# Reading a nanobody's interface with a bacterial DUF3006 protein

A tryptophan on a short helix stands beside a sheet of strands in this target, a bacterial DUF3006 domain-containing protein. The strands offer valines, further aromatic rings and backbone hydrogen-bonding groups, with a cluster of acidic side chains nearby. The binder is a 114-residue nanobody.

Target sequence: MIVRAFVDRIETLEEGERVAVLVVRWQPGDYFTWVVPLEWLPPNTKESHWLLVTFEPDTETQQRIHQQIEQTLKELQSGDEV

Starting nanobody: QVQLVESGGGLVQAEGSLRLSCLVSGDYSILNLMGWYRQAPGKQREFVARILWFGSTKYADSVRGRFTISKDNSKKTLYLQMGSLQPEDTAVYYCRLLDRYDYWGQGTQVTVSS

The predicted pose of the binder on its target:
């Protein structure tokens, strides 16, 4: 499923931080507002632009975390025998 | 409609602590960007802290290390834990929600005596 977000506006906060107000509408009458730091968005993103939002698997991180958990469990089991 | 109601202000001695709360009521799905701002008499409103929906926080330099912003989505409440309070922290504190529209509370007075 592809999610489309409309850049409703870009706000400059009082200390100079910039955020984008995104509107996601997935059926008529239903929308979701999503406020994100502007630096998360592609370069040159401007008000009234449309963005595609996708989710991608991060199998490298999944494998790394799994290995860390297994190593921690092994260390705890060895410690119990001392 | 969305309403913001602050509470927890009051009079406190220097070096004391207060916890401000902001209850969000109305039809919303998430607390997108929420913040605390303050205005002392005769001064412009200034930024204090903000929290994004995913938990990222930012603080004004004048409060970093003393104040902590947080939220509880299930209670629809924004918090500001204020510690090591000084007279310079005396102000009306306002809660803000930036969502589709920009919403502000009516403010709560914090007075820090020396």
């Amino acid at each position: 499923m592809i999610v489309r977000a409309f850049v409703d506006r870009i706000e400059t906060l009082e200390e100079g931080e910039r955020v984008a107000v995104l509107v996601v509408r997935w059926q008529p009458g239903d929308y979701f507002t999503w406020v994100v730091p502007l630096e998360w968005l592609p370069p040159n993103t401007k008000e009234s632009h449309w963005l595609l939002v996708t989710f991608e698997p991060d199998t490298e991180t999944q494998q790394r975390i799994h290995q860390q958990i297994e190593q921690t469990l092994k260390e705890l089991q060895s410690g119990d025998e001392v | 409609q969305v309403q913001l109601v602050e509470s927890g202000g009051g009079l406190v001695q220097a070096e004391g602590s207060l916890r401000l709360s902001c209850l969000v009521s109305g039809d919303y799905s998430i607390l997108n960007l929420m913040g605390w701002y303050r205005q002392a008499p005769g001064k412009q409103r200034e930024f204090v802290a903000r929290i994004l929906w995913f938990g990222s926080t930012k603080y004004a330099d004048s409060v970093r290390g003393r104040f902590t912003i947080s939220k509880d989505n299930s209670k629809k409440t924004l918090y500001l834990q204020m510690g090591s309070l000084q007279p310079e922290d005396t102000a009306v504190y306002y809660c803000r929600l930036l969502d589709r529209y920009d919403y502000w509370g009516q403010g709560t007075q914090v007075t820090v005596s020396s």

Nothing here has been made or assayed, so every structure and binding effect is a prediction. Numbering runs sequentially along each chain, without an antibody scheme.

At the start, the nanobody's CDR1 lies along target residues F32 to V35, CDR2 reaches target E17, P37 and the helical W40, and CDR3 meets target D8, R9 and E11. Every swap is in the nanobody, and each mutant is built on and compared with the working design, the best so far.

## 1. L52R

L52R, in CDR2, is predicted to be neutral. The leucine rests against target P37, whereas the arginine forms a salt bridge with target E17. Binder R50 gains contacts with target L13 and E15, while binder L33 leaves target V19. The electrostatic gains plausibly just offset the lost nonpolar contact, and the starting nanobody remains the working design.

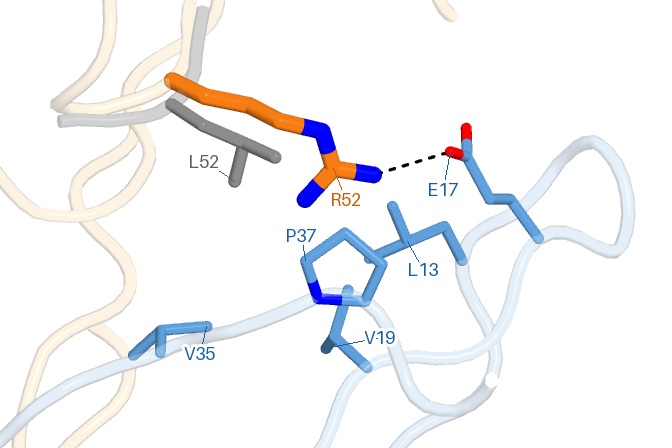
L52R near target L13, E17, V19, V35 and P37, with the old side chain gray, the new one orange and target residues blue. Only one of the repeated predictions is pictured each time, with dashes for its possible hydrogen bonds; the text goes by what most predictions agree on, which may be fewer bonds.

## 2. S29Y + F54Y + L98I

With S29Y + F54Y + L98I, the modelled interaction gets stronger. In CDR1, serine only grazes target F32, but tyrosine brings a ring to lay against it. In CDR2, Y54 covers target P37 and W40 as phenylalanine did. In CDR3, I98 gives up leucine's contact with target E11 and lightly brushes R9, L13, V21 and V35, a more hydrophobic neighbourhood.

There are apparent costs too: binder D102 comes near the like-charged target E11, and binder R100 leaves target T33. No swap can be credited alone, and all three enter the working design.

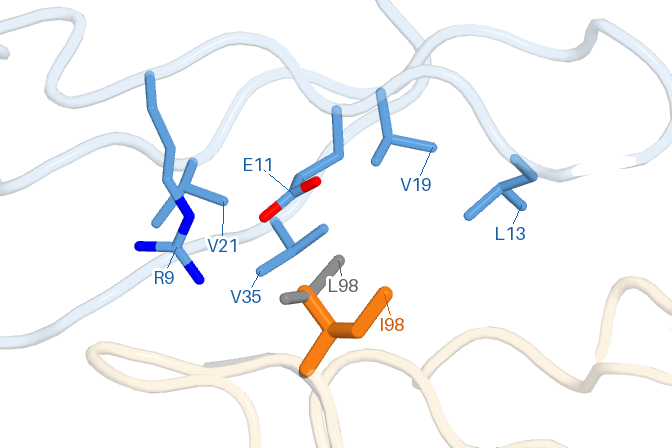
L98I among target R9, E11, L13, V19, V21 and V35.

## 3. L33V + W53M + R100G

L33V + W53M + R100G ranks far worse. In the working design, L33 of CDR1 touches target V19 and V35, while W53 of CDR2 lies against target W34 and W40 and hydrogen-bonds to the V35 backbone. R100 of CDR3 pairs with target D8, touches V23 and bonds to R9 through its backbone.

The mutant cannot be placed reliably. Shrinking a side chain in every loop may remove too much at once, and the swaps are dropped.

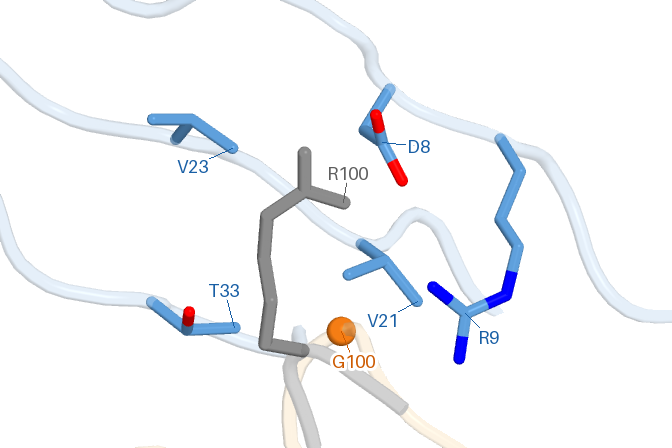
R100G, laid onto the earlier design's pose, with target D8, R9, V21, V23 and T33.

## 4. R50I + D99S + R100H

Computed binding goes down sharply for R50I + D99S + R100H. R50 in CDR2 normally touches target L13 and pairs with E17, and D99 in CDR3 touches target T33 and makes a backbone bond to R9. Isoleucine cannot form a salt bridge, and a mostly uncharged histidine is a poor substitute for R100 opposite target D8. With no dependable pose, lost charge pairing is only a possible cause. The working design stands.

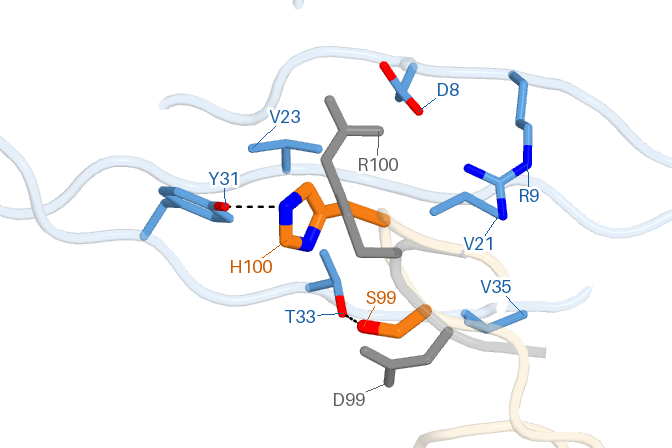
R100H and D99S with target D8, R9, V21, V23, Y31, T33 and V35.

## 5. R50Q

R50Q on its own is predicted to be deleterious. Glutamine can hydrogen-bond, but it lacks the charge that pairs arginine with target E17 and has less reach toward L13. Its placement on the target is uncertain, yet this single swap suggests that arginine is useful beside the acidic patch. R50 stays.

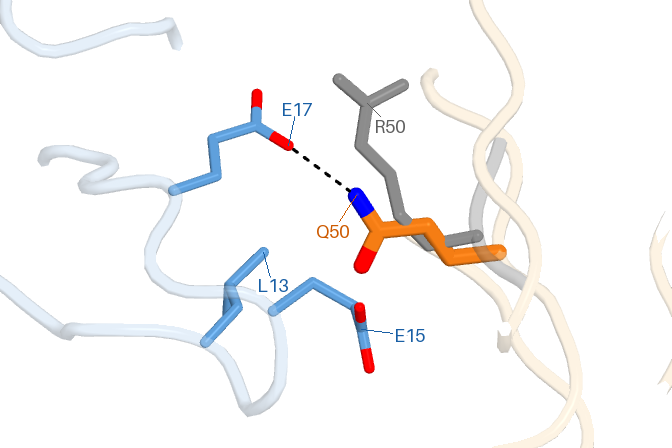
R50Q beside target L13, E15 and E17.

## 6. L52W

L52W is expected to enhance affinity. Where leucine reaches only target P37, the broad indole ring spreads over V19, V35, V36 and P37. Binder R96 also gains a salt bridge with target E11, although binder L33 loses target V19 and V35, and binder K58 loses a bridge to target E17.

Tryptophan seems to take over the hydrophobic patch and cover it more fully. This gain belongs to one swap, and W52 joins the working design.

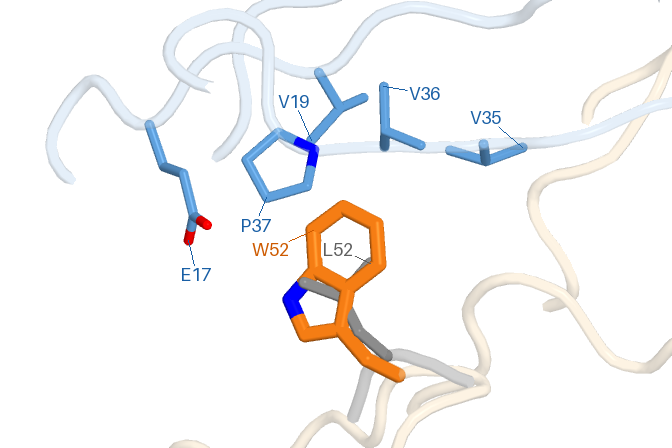
L52W with target E17, V19, V35, V36 and P37.

## 7. I30W

For I30W, in CDR1, computed binding is essentially unchanged. Isoleucine skims target T33 and W34, while tryptophan settles against F32 and W34, and binder Y54 gains contact with target P37. The contacts do not explain why this brings no benefit, a reminder that more touching need not mean better predicted binding. I30 is kept.

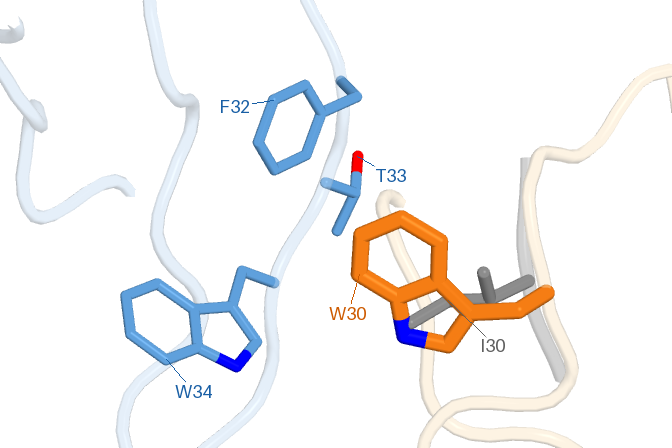
I30W next to target F32, T33 and W34.

## 8. Y29L + D99H + R100S

The mutant Y29L + D99H + R100S ranks better. L29 has no lasting contact where tyrosine met target F32. H99 keeps the contact with target T33, and both H99 and S100 retain backbone bonds to target R9, although serine gives up arginine's contacts with D8, V23 and T33, salt bridge included.

CDR1 also rearranges. Binder N32 loses its contact with target W34 and its bonds to the T33 and V35 backbone. Binder L31 now lies against target F32 and W34 and bonds to V35, backbone to backbone. That new fit may outweigh the losses, though the responsible swap is unknown. All three are carried forward.

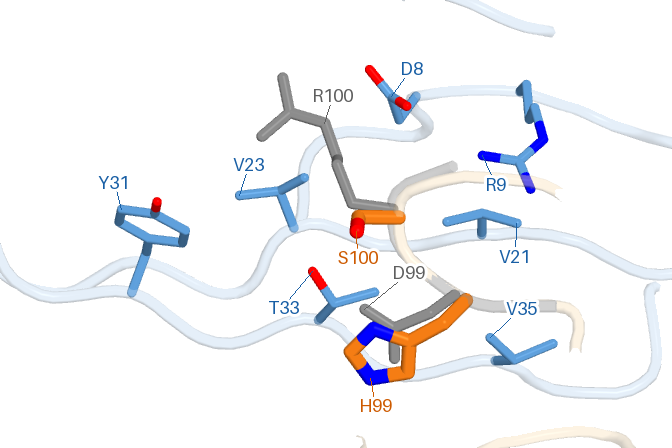
R100S and D99H with target D8, R9, V21, V23, Y31, T33 and V35.

## 9. L31P + N32S + L33A

L31P + N32S + L33A, all in CDR1, makes the modelled interaction much weaker. N32 and L33 only graze the target by now, but L31 holds target F32, W34 and V35. Proline has no amide hydrogen and restricts the backbone, so it could disrupt that strand pairing. No trustworthy pose emerges to check this, and the mutant is set aside.

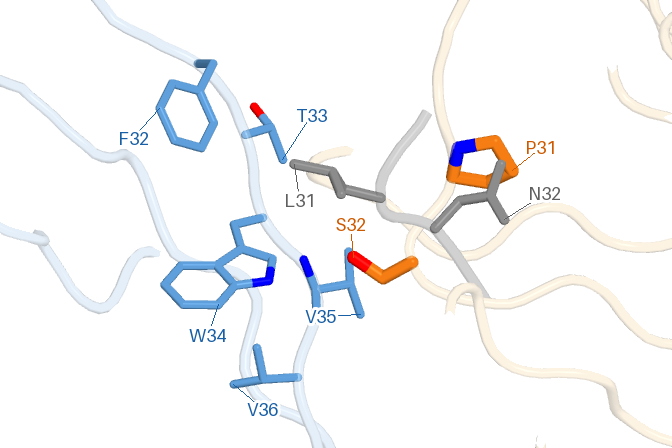
L31P and N32S, laid onto the earlier design's pose, with target F32, T33, W34, V35 and V36.

## 10. N32S + W52N + Y101T

N32S + W52N + Y101T is predicted to be strongly deleterious. N32 and CDR3's Y101 make only glancing contact, with target V35 and R9 respectively. W52 covers the target's valine and proline patch and, in the current working design, also hydrogen-bonds to target E17. A small, polar asparagine cannot cover that surface, making it the likeliest culprit, though the complex is too uncertain to inspect. None is kept.

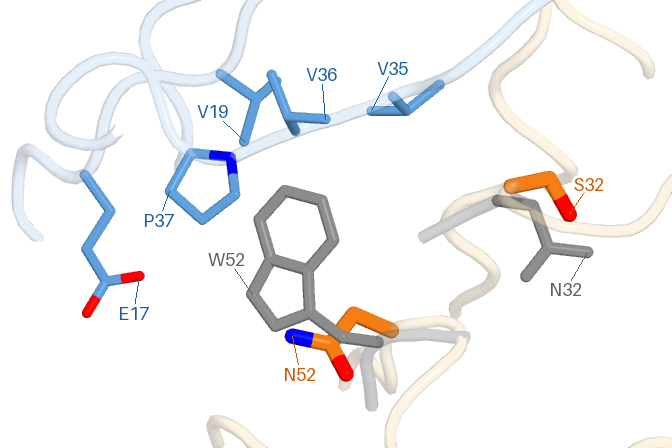
W52N and N32S with target E17, V19, V35, V36 and P37.

## 11. L31R + R50K + Y101M

L31R + R50K + Y101M is expected to reduce affinity greatly. Yet R31 preserves leucine's contacts and adds a bond to the target T33 backbone, K50 keeps arginine's salt bridges to target E15 and E17, and M101 grazes target R9 as tyrosine did. These contacts do not account for the drop. Burying a charge against target F32 and W34 may be costly, but that is conjecture. The working design is unchanged.

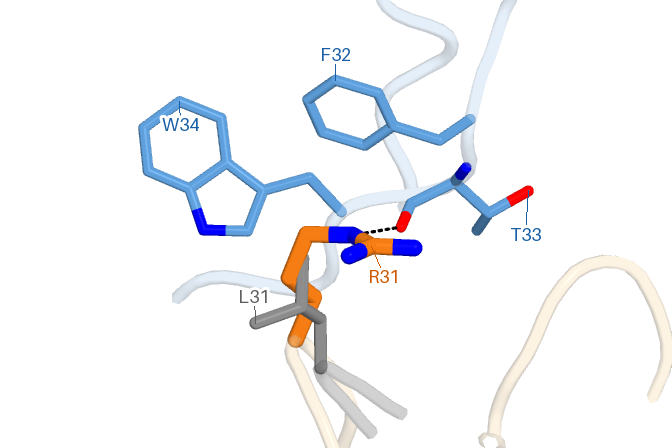
L31R beside target F32, T33 and W34.

## 12. W52K

With W52K alone, computed binding falls steeply. Lysine might pair with target E17, but its thin, flexible chain cannot replace a flat ring over V19, V35, V36 and P37, and the mutant finds no convincing pose. Arginine was neutral here when it replaced leucine, so the loss of tryptophan probably matters more than the added charge. W52 stays.

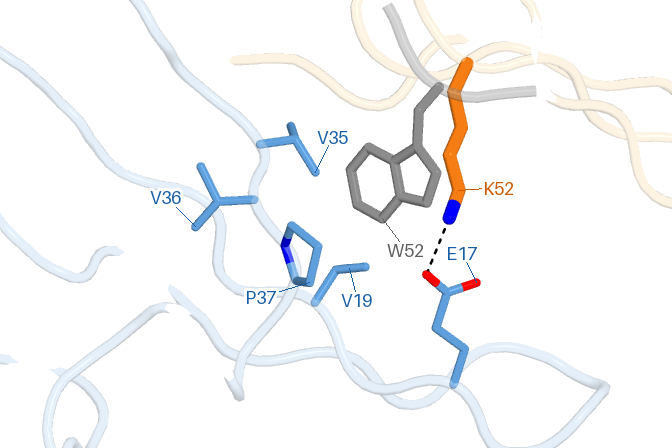
W52K with target E17, V19, V35, V36 and P37.

## 13. W52M + W53F + Y101G

W52M + W53F + Y101G ranks much worse. M52 still touches target V19, V36 and P37 but loses V35 and the bond to E17. F53 stays against target W34 and W40 but, lacking an indole NH, cannot bond to the V35 backbone. Binder R96 also loses its bridge to target E11.

A new backbone bond from G101 to target R9 and contact between binder I98 and target V35 do not compensate. Hydrophobicity alone seems insufficient in CDR2, and both tryptophans remain.

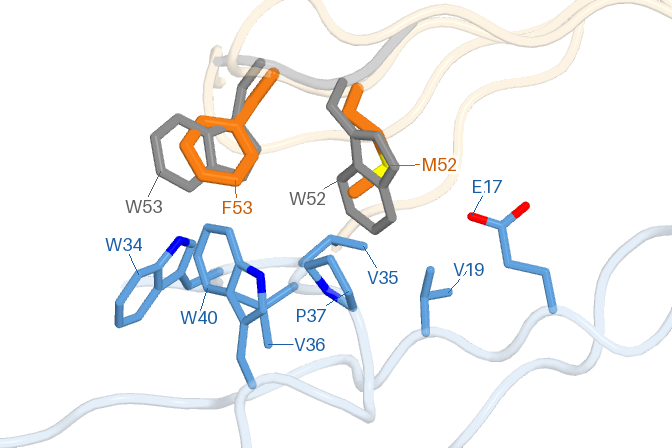
W52M and W53F with target E17, V19, W34, V35, V36, P37 and W40.

## 14. L31F + H99T + D102K

Under L31F + H99T + D102K, the modelled interaction gets far weaker. F31 keeps leucine's contacts, and T99 keeps the backbone bond to target R9 while losing T33. In CDR3, K102 turns a like-charge approach to target E11 into a salt bridge. That looks attractive, and the lost T33 contact hardly explains so large a decline. The swaps cannot be judged separately, and none is adopted.

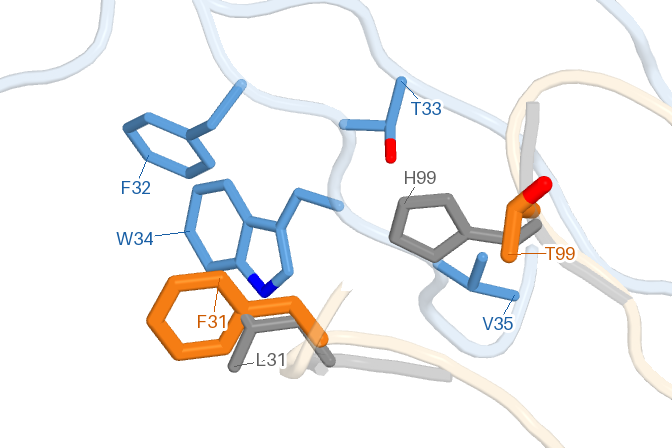
L31F and H99T with target F32, T33, W34 and V35.

## 15. W52F + H99G + S100H

A large fall in affinity is predicted for W52F + H99G + S100H. F52 retains target V19, V36 and P37 but, like methionine, misses V35 and the E17 bond. G99 and H100 keep their backbone bonds to target R9, although glycine loses T33.

Binder Y37 and F47 gain contacts with target E14 as binder R96 loses its bridge there, and binder L33 regains target V19. The smaller ring at 52 and a more flexible CDR3 could both contribute to the fall. The working design holds.

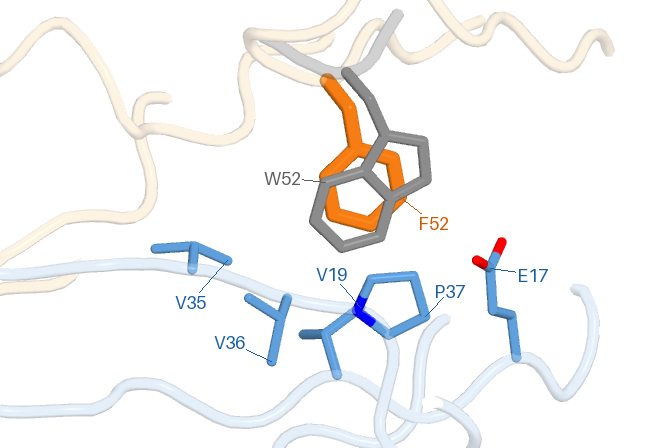
W52F with target E17, V19, V35, V36 and P37.

## 16. W52L + W53F + I98L

W52L + W53F + I98L sends computed binding far down. L52 again reaches only target P37, and F53 again lacks the bond to the target V35 backbone. L98 moves from target L13 to E11, while binder R96 loses its bridge to E11 and binder H99 gains a bond to the target T33 backbone. Since the mutant undoes the individually beneficial L52W, that reversal probably explains part of the loss. It is discarded.

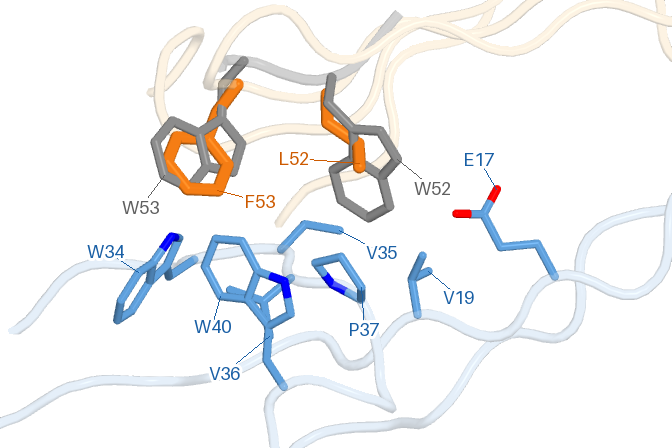
W52L and W53F with target E17, V19, W34, V35, V36, P37 and W40.

## 17. L31Y + S100H + Y101E

L31Y + S100H + Y101E ranks worse. The binder's Y31 keeps leucine's contacts with target F32, W34 and V35, and H100 keeps the backbone bond to target R9. E101 only brushes target R9 and forms no salt bridge. The contacts leave the decline unexplained, though an extra acid near an acidic site could be unhelpful. These swaps are not retained.

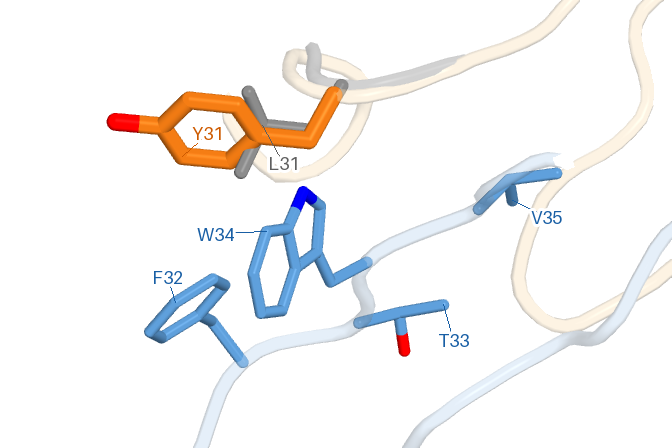
L31Y beside target F32, T33, W34 and V35.

## The resulting nanobody

The best design overall comes from mutant 8 and carries S29L + L52W + F54Y + L98I + D99H + R100S. It ranks far better than the start, and its interface is predicted with moderate confidence.

Final nanobody: QVQLVESGGGLVQAEGSLRLSCLVSGDYLILNLMGWYRQAPGKQREFVARIWWYGSTKYADSVRGRFTISKDNSKKTLYLQMGSLQPEDTAVYYCRLIHSYDYWGQGTQVTVSS

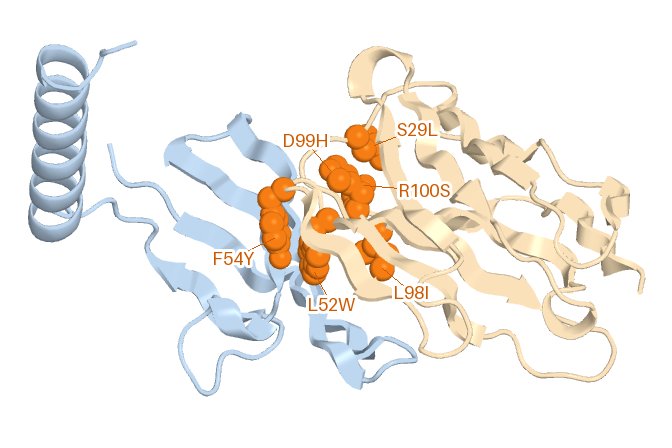
The whole final complex, with the target pale blue, the binder pale orange and side chains that differ from the start as orange spheres.

## What this target wants

Above all, the predictions favor an aromatic CDR2. Tryptophan at 52 has the clearest support, covering target V19, V35, V36 and P37 while bonding to E17. W53 meets target W34 and W40 and bonds to the V35 backbone, and Y54 covers target P37 and W40, though neither position was varied alone.

Opposite the target's acids, the models favor arginine: binder R50 pairs with target E15 and E17, and binder R96 with target E11 and E14. Framework Y37 and F47 rest against target E14 and E15.

Along the strands, the preferred design has leucine at 31 against target F32 and W34, isoleucine at 98 against target L13, and histidine at 99 against target T33. Backbone bonds link binder 31 to target V35, and binder 99 and 100 to target R9. A small serine suffices at 100 in this setting.

The predictions argue against replacing W52 or removing the charge at 50. More tentatively, they discourage losing the indole at 53 or putting proline, arginine or an aromatic ring at 31, since those swaps were only seen in combination. An added contact or salt bridge is not enough by itself to raise predicted affinity.